The target is the molybdopterin synthase sulfur carrier subunit from Planctomycetota.

Target sequence: MEVQVRLFAGFREGRFNRRAVEVPDGSCLGDLFEQLDLPKGRATIRMVNGRHAELDCPLAADDVVAIFPAIAGG

Starting nanobody: QVQLVESGGGLVQAGGSLRLSCAASGSGFIIDLIGWYRQAPGKQRDFLAVIDLDGDIYYADSVKGRFTISRDNAKNTAYLQMNSLKVEDTAVYYCAALVVFPRLKSYWGQGTQVTVSS

Co-folded model of the target and the binder:
Amino acid sequence: MEVQVRLFAGFREGRFNRRAVEVPDGSCLGDLFEQLDLPKGRATIRMVNGRHAELDCPLAADDVVAIFPAIAGG
Amino acid sequence: QVQLVESGGGLVQAGGSLRLSCAASGSGFIIDLIGWYRQAPGKQRDFLAVIDLDGDIYYADSVKGRFTISRDNAKNTAYLQMNSLKVEDTAVYYCAALVVFPRLKSYWGQGTQVTVSS
């Protein structure tokens, strides 16, 4: 299945800005992170279809995934 | 040092519009991401929109189609155009910036109150 992935800031380096990414059927957000070698820590904001998502969130075809750094205070 | 100052908040009737500004002061820095967030009383701070240095934009589902983020890199200023305002949009609105040069660091503004009356 394909999902639409949008990367922001330093996550683009060595990767891409926007791409349709093929993942196995039944993949979760964490599987996508592993496939793209993305960091999984609290410094990462993960959005699926405009809503916050955890790494165990199941993905569906044509989901829009946006990944950008957390903007923390101070 | 970078300081972020929000302006443009206030009282507006439902269905109305407001334009928020976020000005970054200082020199010798590069801002990659600027975002807008809001916090209603008793709730967690919610993500609204982010725009990067190249003009690429992402919106939270709750505001897509009603709010528009933009930035003017020459002025180090970001804007949030808010249309079709609802009572539920009542909150303190914050801008935040991710500076990537000279060092990776986040900054938040002081917030500006937006109150939408029916």

All structures, gains and losses described here are computational estimates, not measurements.

Step 1. Relative to the starting design, D52W makes the nanobody a poorer predicted binder. In CDR2, D52 forms a salt bridge with target R12. Tryptophan removes the charge and adds bulk, either of which could hurt, but the variant cannot be placed reliably on the target. The starting design remains the current lead.

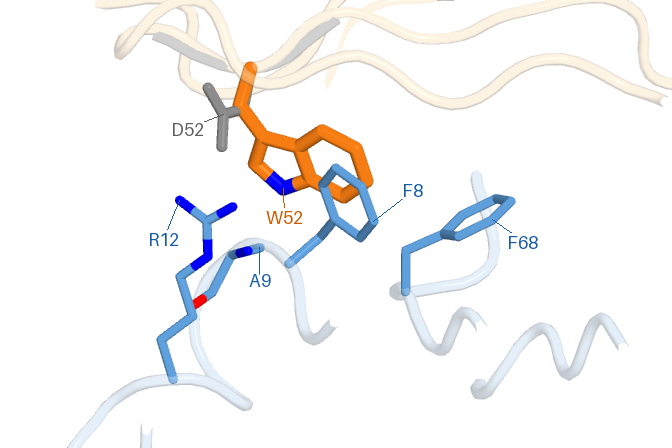
D52W overlaid on the earlier pose near target F8 and R12, with the old side chain gray, the new one orange and target residues blue. Each close-up shows one of several predicted models, with close polar atoms joined by dashes; only those that persist from model to model count as bonds in the text.

Step 2. Per the model, I57D probably enhances recognition of the target. Both residues at this CDR2 position hydrogen-bond to target R6 through their backbone, so the contacts do not explain the gain. A negative charge may simply suit the nearby arginine. I57D is carried forward.

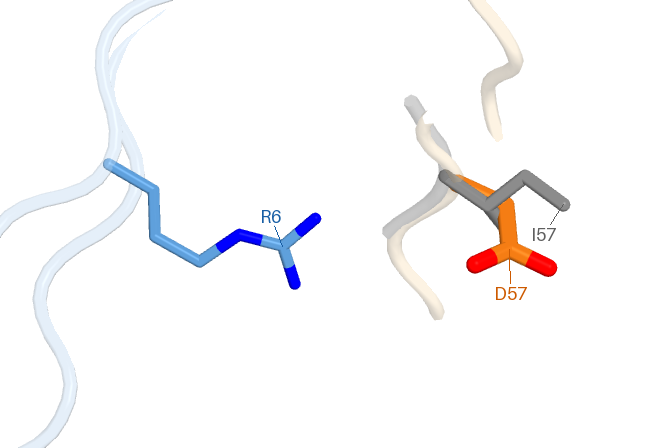
I57D beside target R6.

Step 3. With F101R+S106G, the predicted interaction is reinforced. In CDR3, neither F101 nor R101 holds a steady contact. S106 rests against target I71, whereas glycine only grazes I71, A72 and G73. Binder L98 gains packing against target I71, while binder W108 loses its packing and hydrogen bond with target A72. The mutations' effects cannot be separated, and both join the current lead.

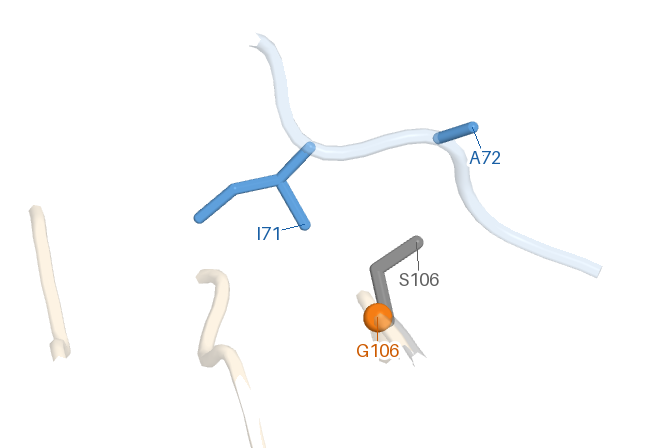
S106G beside target I71 and A72.

Step 4. Relative to the current lead, V50L+D52R gives a far poorer predicted binder. In CDR2, V50 normally touches target F68 and D52 pairs with target R12. The variant has no dependable modelled pose. Repulsion between the new arginine and R12 is plausible, though leucine may also fit badly. Neither is kept.

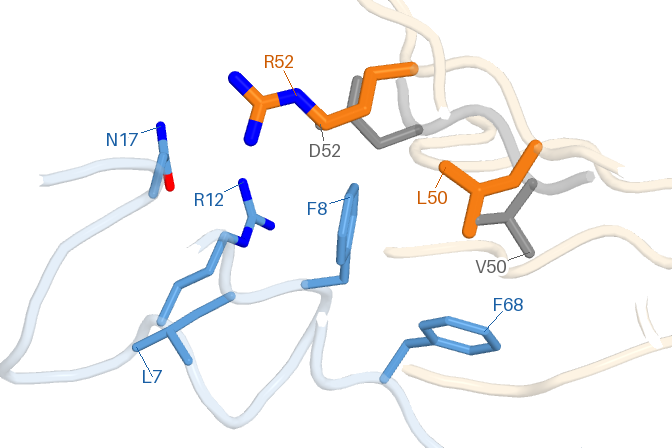
V50L+D52R near target F8, R12 and F68.

Step 5. Per the model, V50T+D52G+Y58S+Y107S probably impairs recognition. Y58 in CDR2 lies against target R6, F8, M47 and A66 and hydrogen-bonds to the G50 backbone; serine keeps only F8. G52 gives up the salt bridge to target R12, which binder D54 takes over. T50 still meets target F68, and CDR3 position 107 stays peripheral. Losing the tyrosine is a likely cost, although it is not isolated here. The set is dropped.

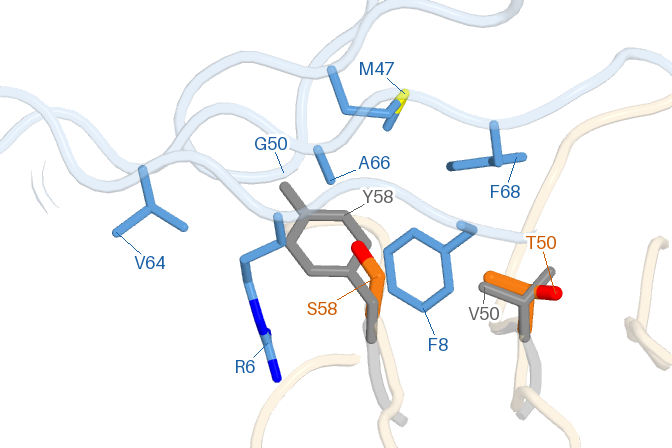
V50T+Y58S with target R6, F8, M47, G50, A66 and F68.

Step 6. Due to L33M+A97G, the modelled interaction is undermined. In CDR1, methionine keeps leucine's contact with target F8 and also reaches F68. CDR3 position 97 only brushes target I71 either way. Binder V50 and D52 gain packing against target F8 and R12, respectively, so the contacts offer no clear reason for the loss. Both mutations are discarded.

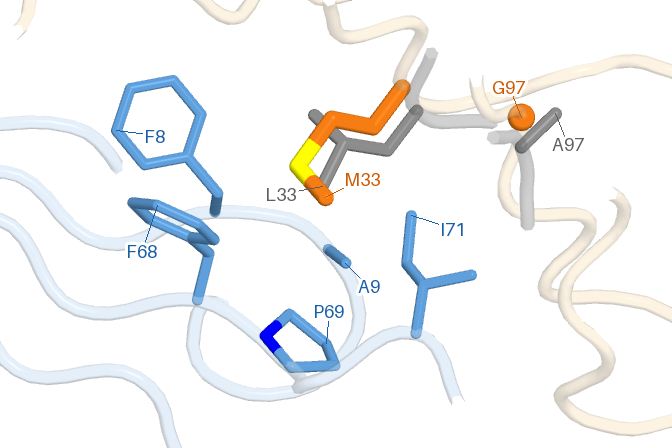
L33M+A97G near target F8, F68 and I71.

Step 7. Compared with the current lead, D57I+L98V makes a much poorer predicted binder. Position 57 retains its backbone hydrogen bond to target R6, and V98, like leucine, meets target P69 and I71. Undoing the favorable mutation of step 2 probably accounts for part of the drop, and the shorter valine may fit less snugly. D57 and L98 stay.

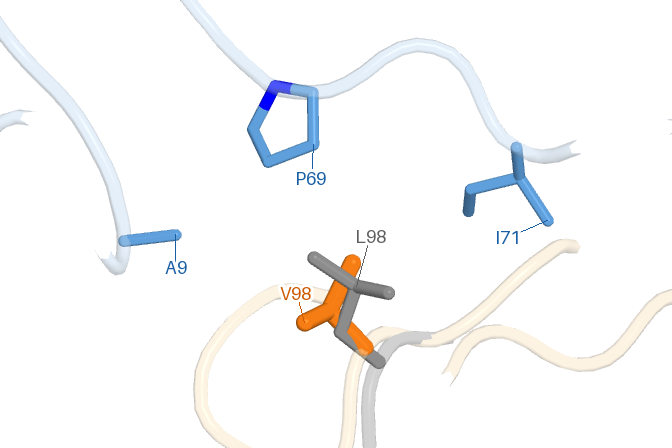
L98V beside target A9, P69 and I71.

Step 8. Per the model, L33N+A97L probably impairs recognition severely. Asparagine trades leucine's packing against target F8 for contact with A9 and a hydrogen bond to its backbone. L97, despite its size, still only skims target I71. The polar bond may be a poor exchange for covering an aromatic ring, or L97 may disturb the nanobody itself. The current lead is unchanged.

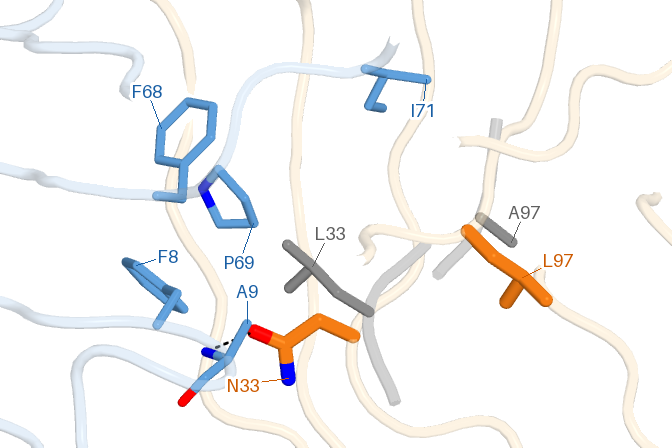
L33N+A97L near target F8, A9 and I71.

Step 9. Due to V50I+L104R, the computed interaction is reinforced. Valine reaches only target F68, while isoleucine, one carbon larger, spans F8 and F68. In CDR3, L104 has no steady contact and R104 just approaches target E13. Binder L98 loses its packing against target I71. Fuller hydrophobic packing and charge attraction may both help, and both mutations are carried forward.

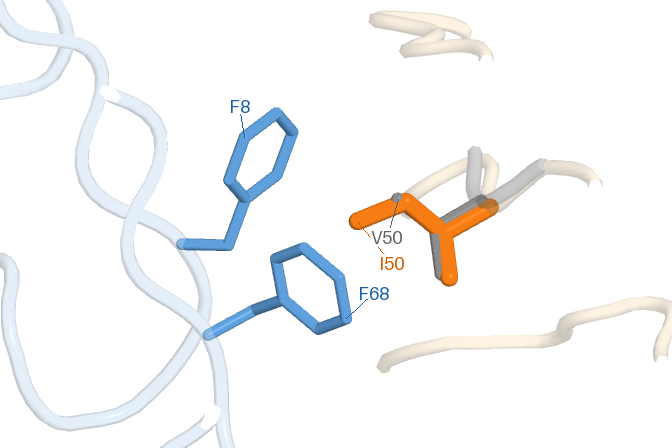
V50I against target F8 and F68.

Step 10. Relative to the current lead, L98F makes the nanobody a poorer predicted binder. Leucine now only grazes target A9, P69 and I71. Phenylalanine settles against A9 and P69, and binder R104 gains a salt bridge with target E13. These apparently helpful contacts leave the decline unexplained. L98 is retained.

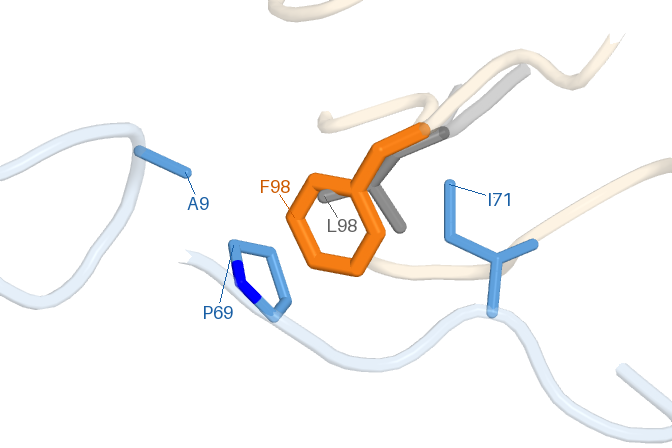
L98F beside target A9, P69 and I71.

Step 11. Per the model, D56W probably impairs recognition. D56 in CDR2 forms salt bridges with target R6 and R18, whereas tryptophan merely leans on R18. Binder D57 also loses its hydrogen bond to R6, and binder Y58 its packing against target R6 and F68. A new salt bridge from binder D32 to target R12 does not compensate. These arginines appear to prefer a compact acidic partner, and D56 stays.

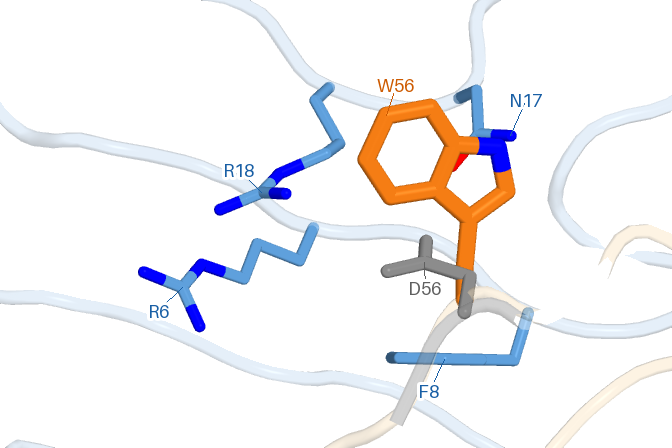
D56W near target R6, F8 and R18.

Step 12. With D52Y+D57Y, the predicted interaction is strongly undermined. Y52 replaces the salt bridge to target R12 with packing against F8, A9 and R12, and binder D54 again takes over the bridge. Y57 keeps the backbone bond to target R6. Binder L33 loses target F8, and binder Y58 loses target F68. The rings may crowd their neighbors while removing negative charge beside an arginine-rich surface. Neither is kept.

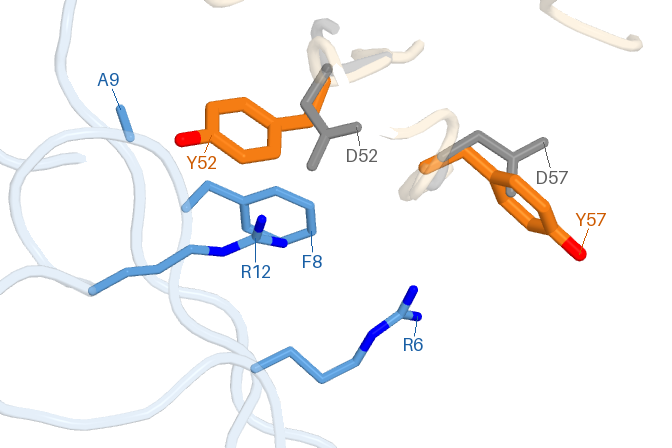
D52Y+D57Y with target R6, F8, A9 and R12.

Step 13. Against the current lead, Y58R+G106D yields a far poorer predicted binder. Y58 covers a largely hydrophobic target patch, and G106 lightly touches the target's tail from I71 to G74. Charges may be unwelcome at either site, but the variant's pose is too uncertain to show new contacts. The pair is dropped.

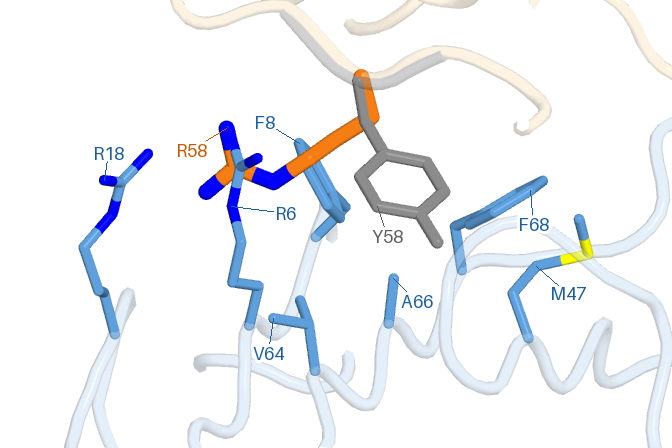
Y58R overlaid on the earlier pose near target R6, F8, M47, A66 and F68.

Step 14. Per the model, Y58I probably impairs recognition. Isoleucine preserves contact with target R6, F8 and A66, but loses M47, F68 and the hydrogen bond to the G50 backbone. This single mutation suggests that hydrophobicity alone is insufficient, and that tyrosine's reach and hydroxyl matter. Y58 stays.

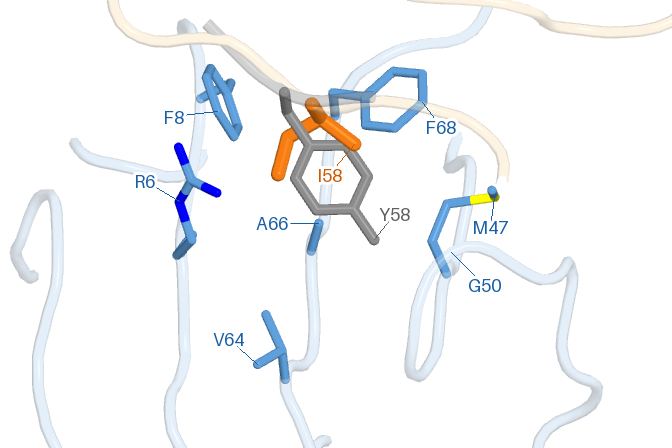
Y58I with target R6, F8, M47, G50, A66 and F68.

Step 15. Due to I50V+L53N, the modelled interaction is undermined. Returning to valine keeps target F68 but gives up F8, while CDR2 position 53 has no lasting target contact in either form. This mirrors step 9 and points toward isoleucine's extra reach, though an indirect effect of L53N remains possible. The current lead stands.

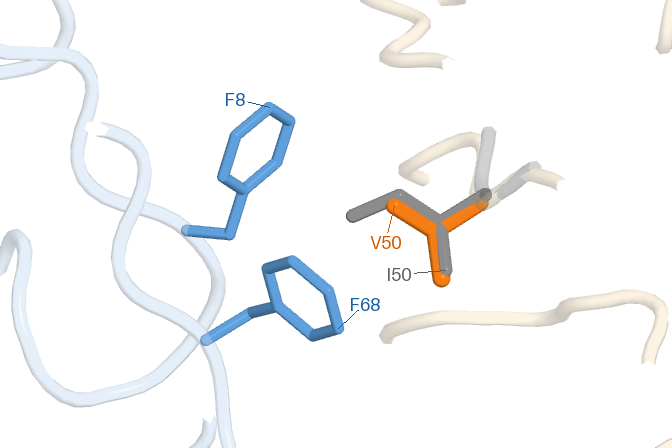
I50V near target F8 and F68.

Step 16. Relative to the current lead, I34M+D52P+L98Y+V100L makes the nanobody a better predicted binder. P52 nestles against target F8 and R12, and the salt bridge to R12 passes from binder D52 to D54. Y98 turns glancing contacts into packing against target A9 and P69, and L100 reaches A9 where valine had no steady contact. CDR1 position 34 remains off the interface.

Elsewhere, binder R45 gains contact with target G74 and binder D56 a backbone hydrogen bond to target R6, while target I71 loses its packing with binder A96 and its hydrogen bond with binder W108. No single mutation can take the credit, and all four are kept.

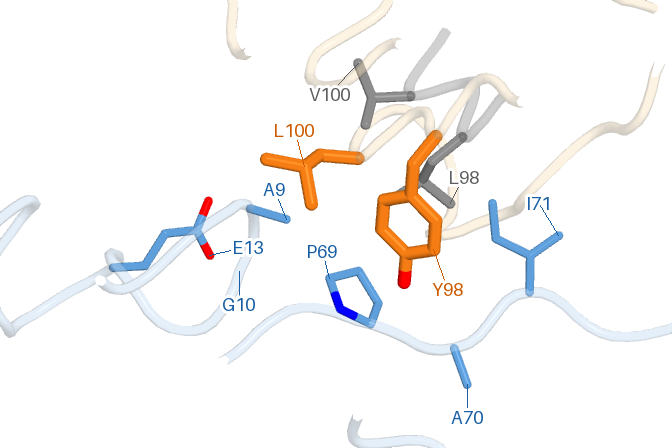
L98Y+V100L near target A9, E13, P69 and I71.

The best design overall carries I34M+V50I+D52P+I57D+L98Y+V100L+F101R+L104R+S106G. It is predicted to bind far better than the starting nanobody, with a confidently modelled interface.

Final sequence: QVQLVESGGGLVQAGGSLRLSCAASGSGFIIDLMGWYRQAPGKQRDFLAIIPLDGDDYYADSVKGRFTISRDNAKNTAYLQMNSLKVEDTAVYYCAAYVLRPRRKGYWGQGTQVTVSS

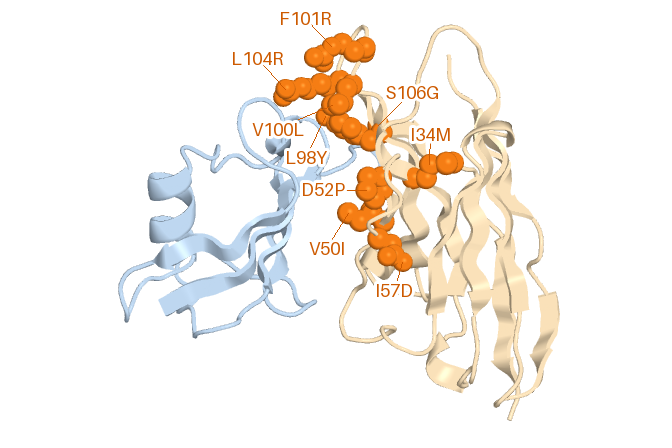
The final complex, with the target pale blue, the binder pale orange and side chains that differ from the start as orange spheres.

The predictions favor a binder that covers the target's hydrophobic patch at F8, M47, A66 and F68 with closely fitted side chains. Binder L33, F47, I50 and Y58 do this, with tyrosine also bonding to the target's G50 backbone. Beside them, binder Y98 and L100 cover target A9 and P69, and framework R45 and W108 hold the target's tail. Y98 is supported only in combination, and phenylalanine alone at that position fares worse.

Around this center, the predictions favor complementary charges: binder D54 facing target R12, D56 facing R6 and R18, D57 near R6, and D61 facing R51. Binder R101 and R104 both pair with target E13 in the final model. Binder position 52 appears to suit aspartate or, alongside the other mutations of step 16, a compact proline.

The predictions disfavor replacing binder Y58, or putting tryptophan at 52 or 56. With less certainty, because other mutations accompany them, they also disfavor arginine, tyrosine or glycine at 52, leucine or threonine at 50, and replacements of L33 and A97. Added contacts alone are a poor guide here, especially when they come at the cost of the acidic side chains facing the target's arginines.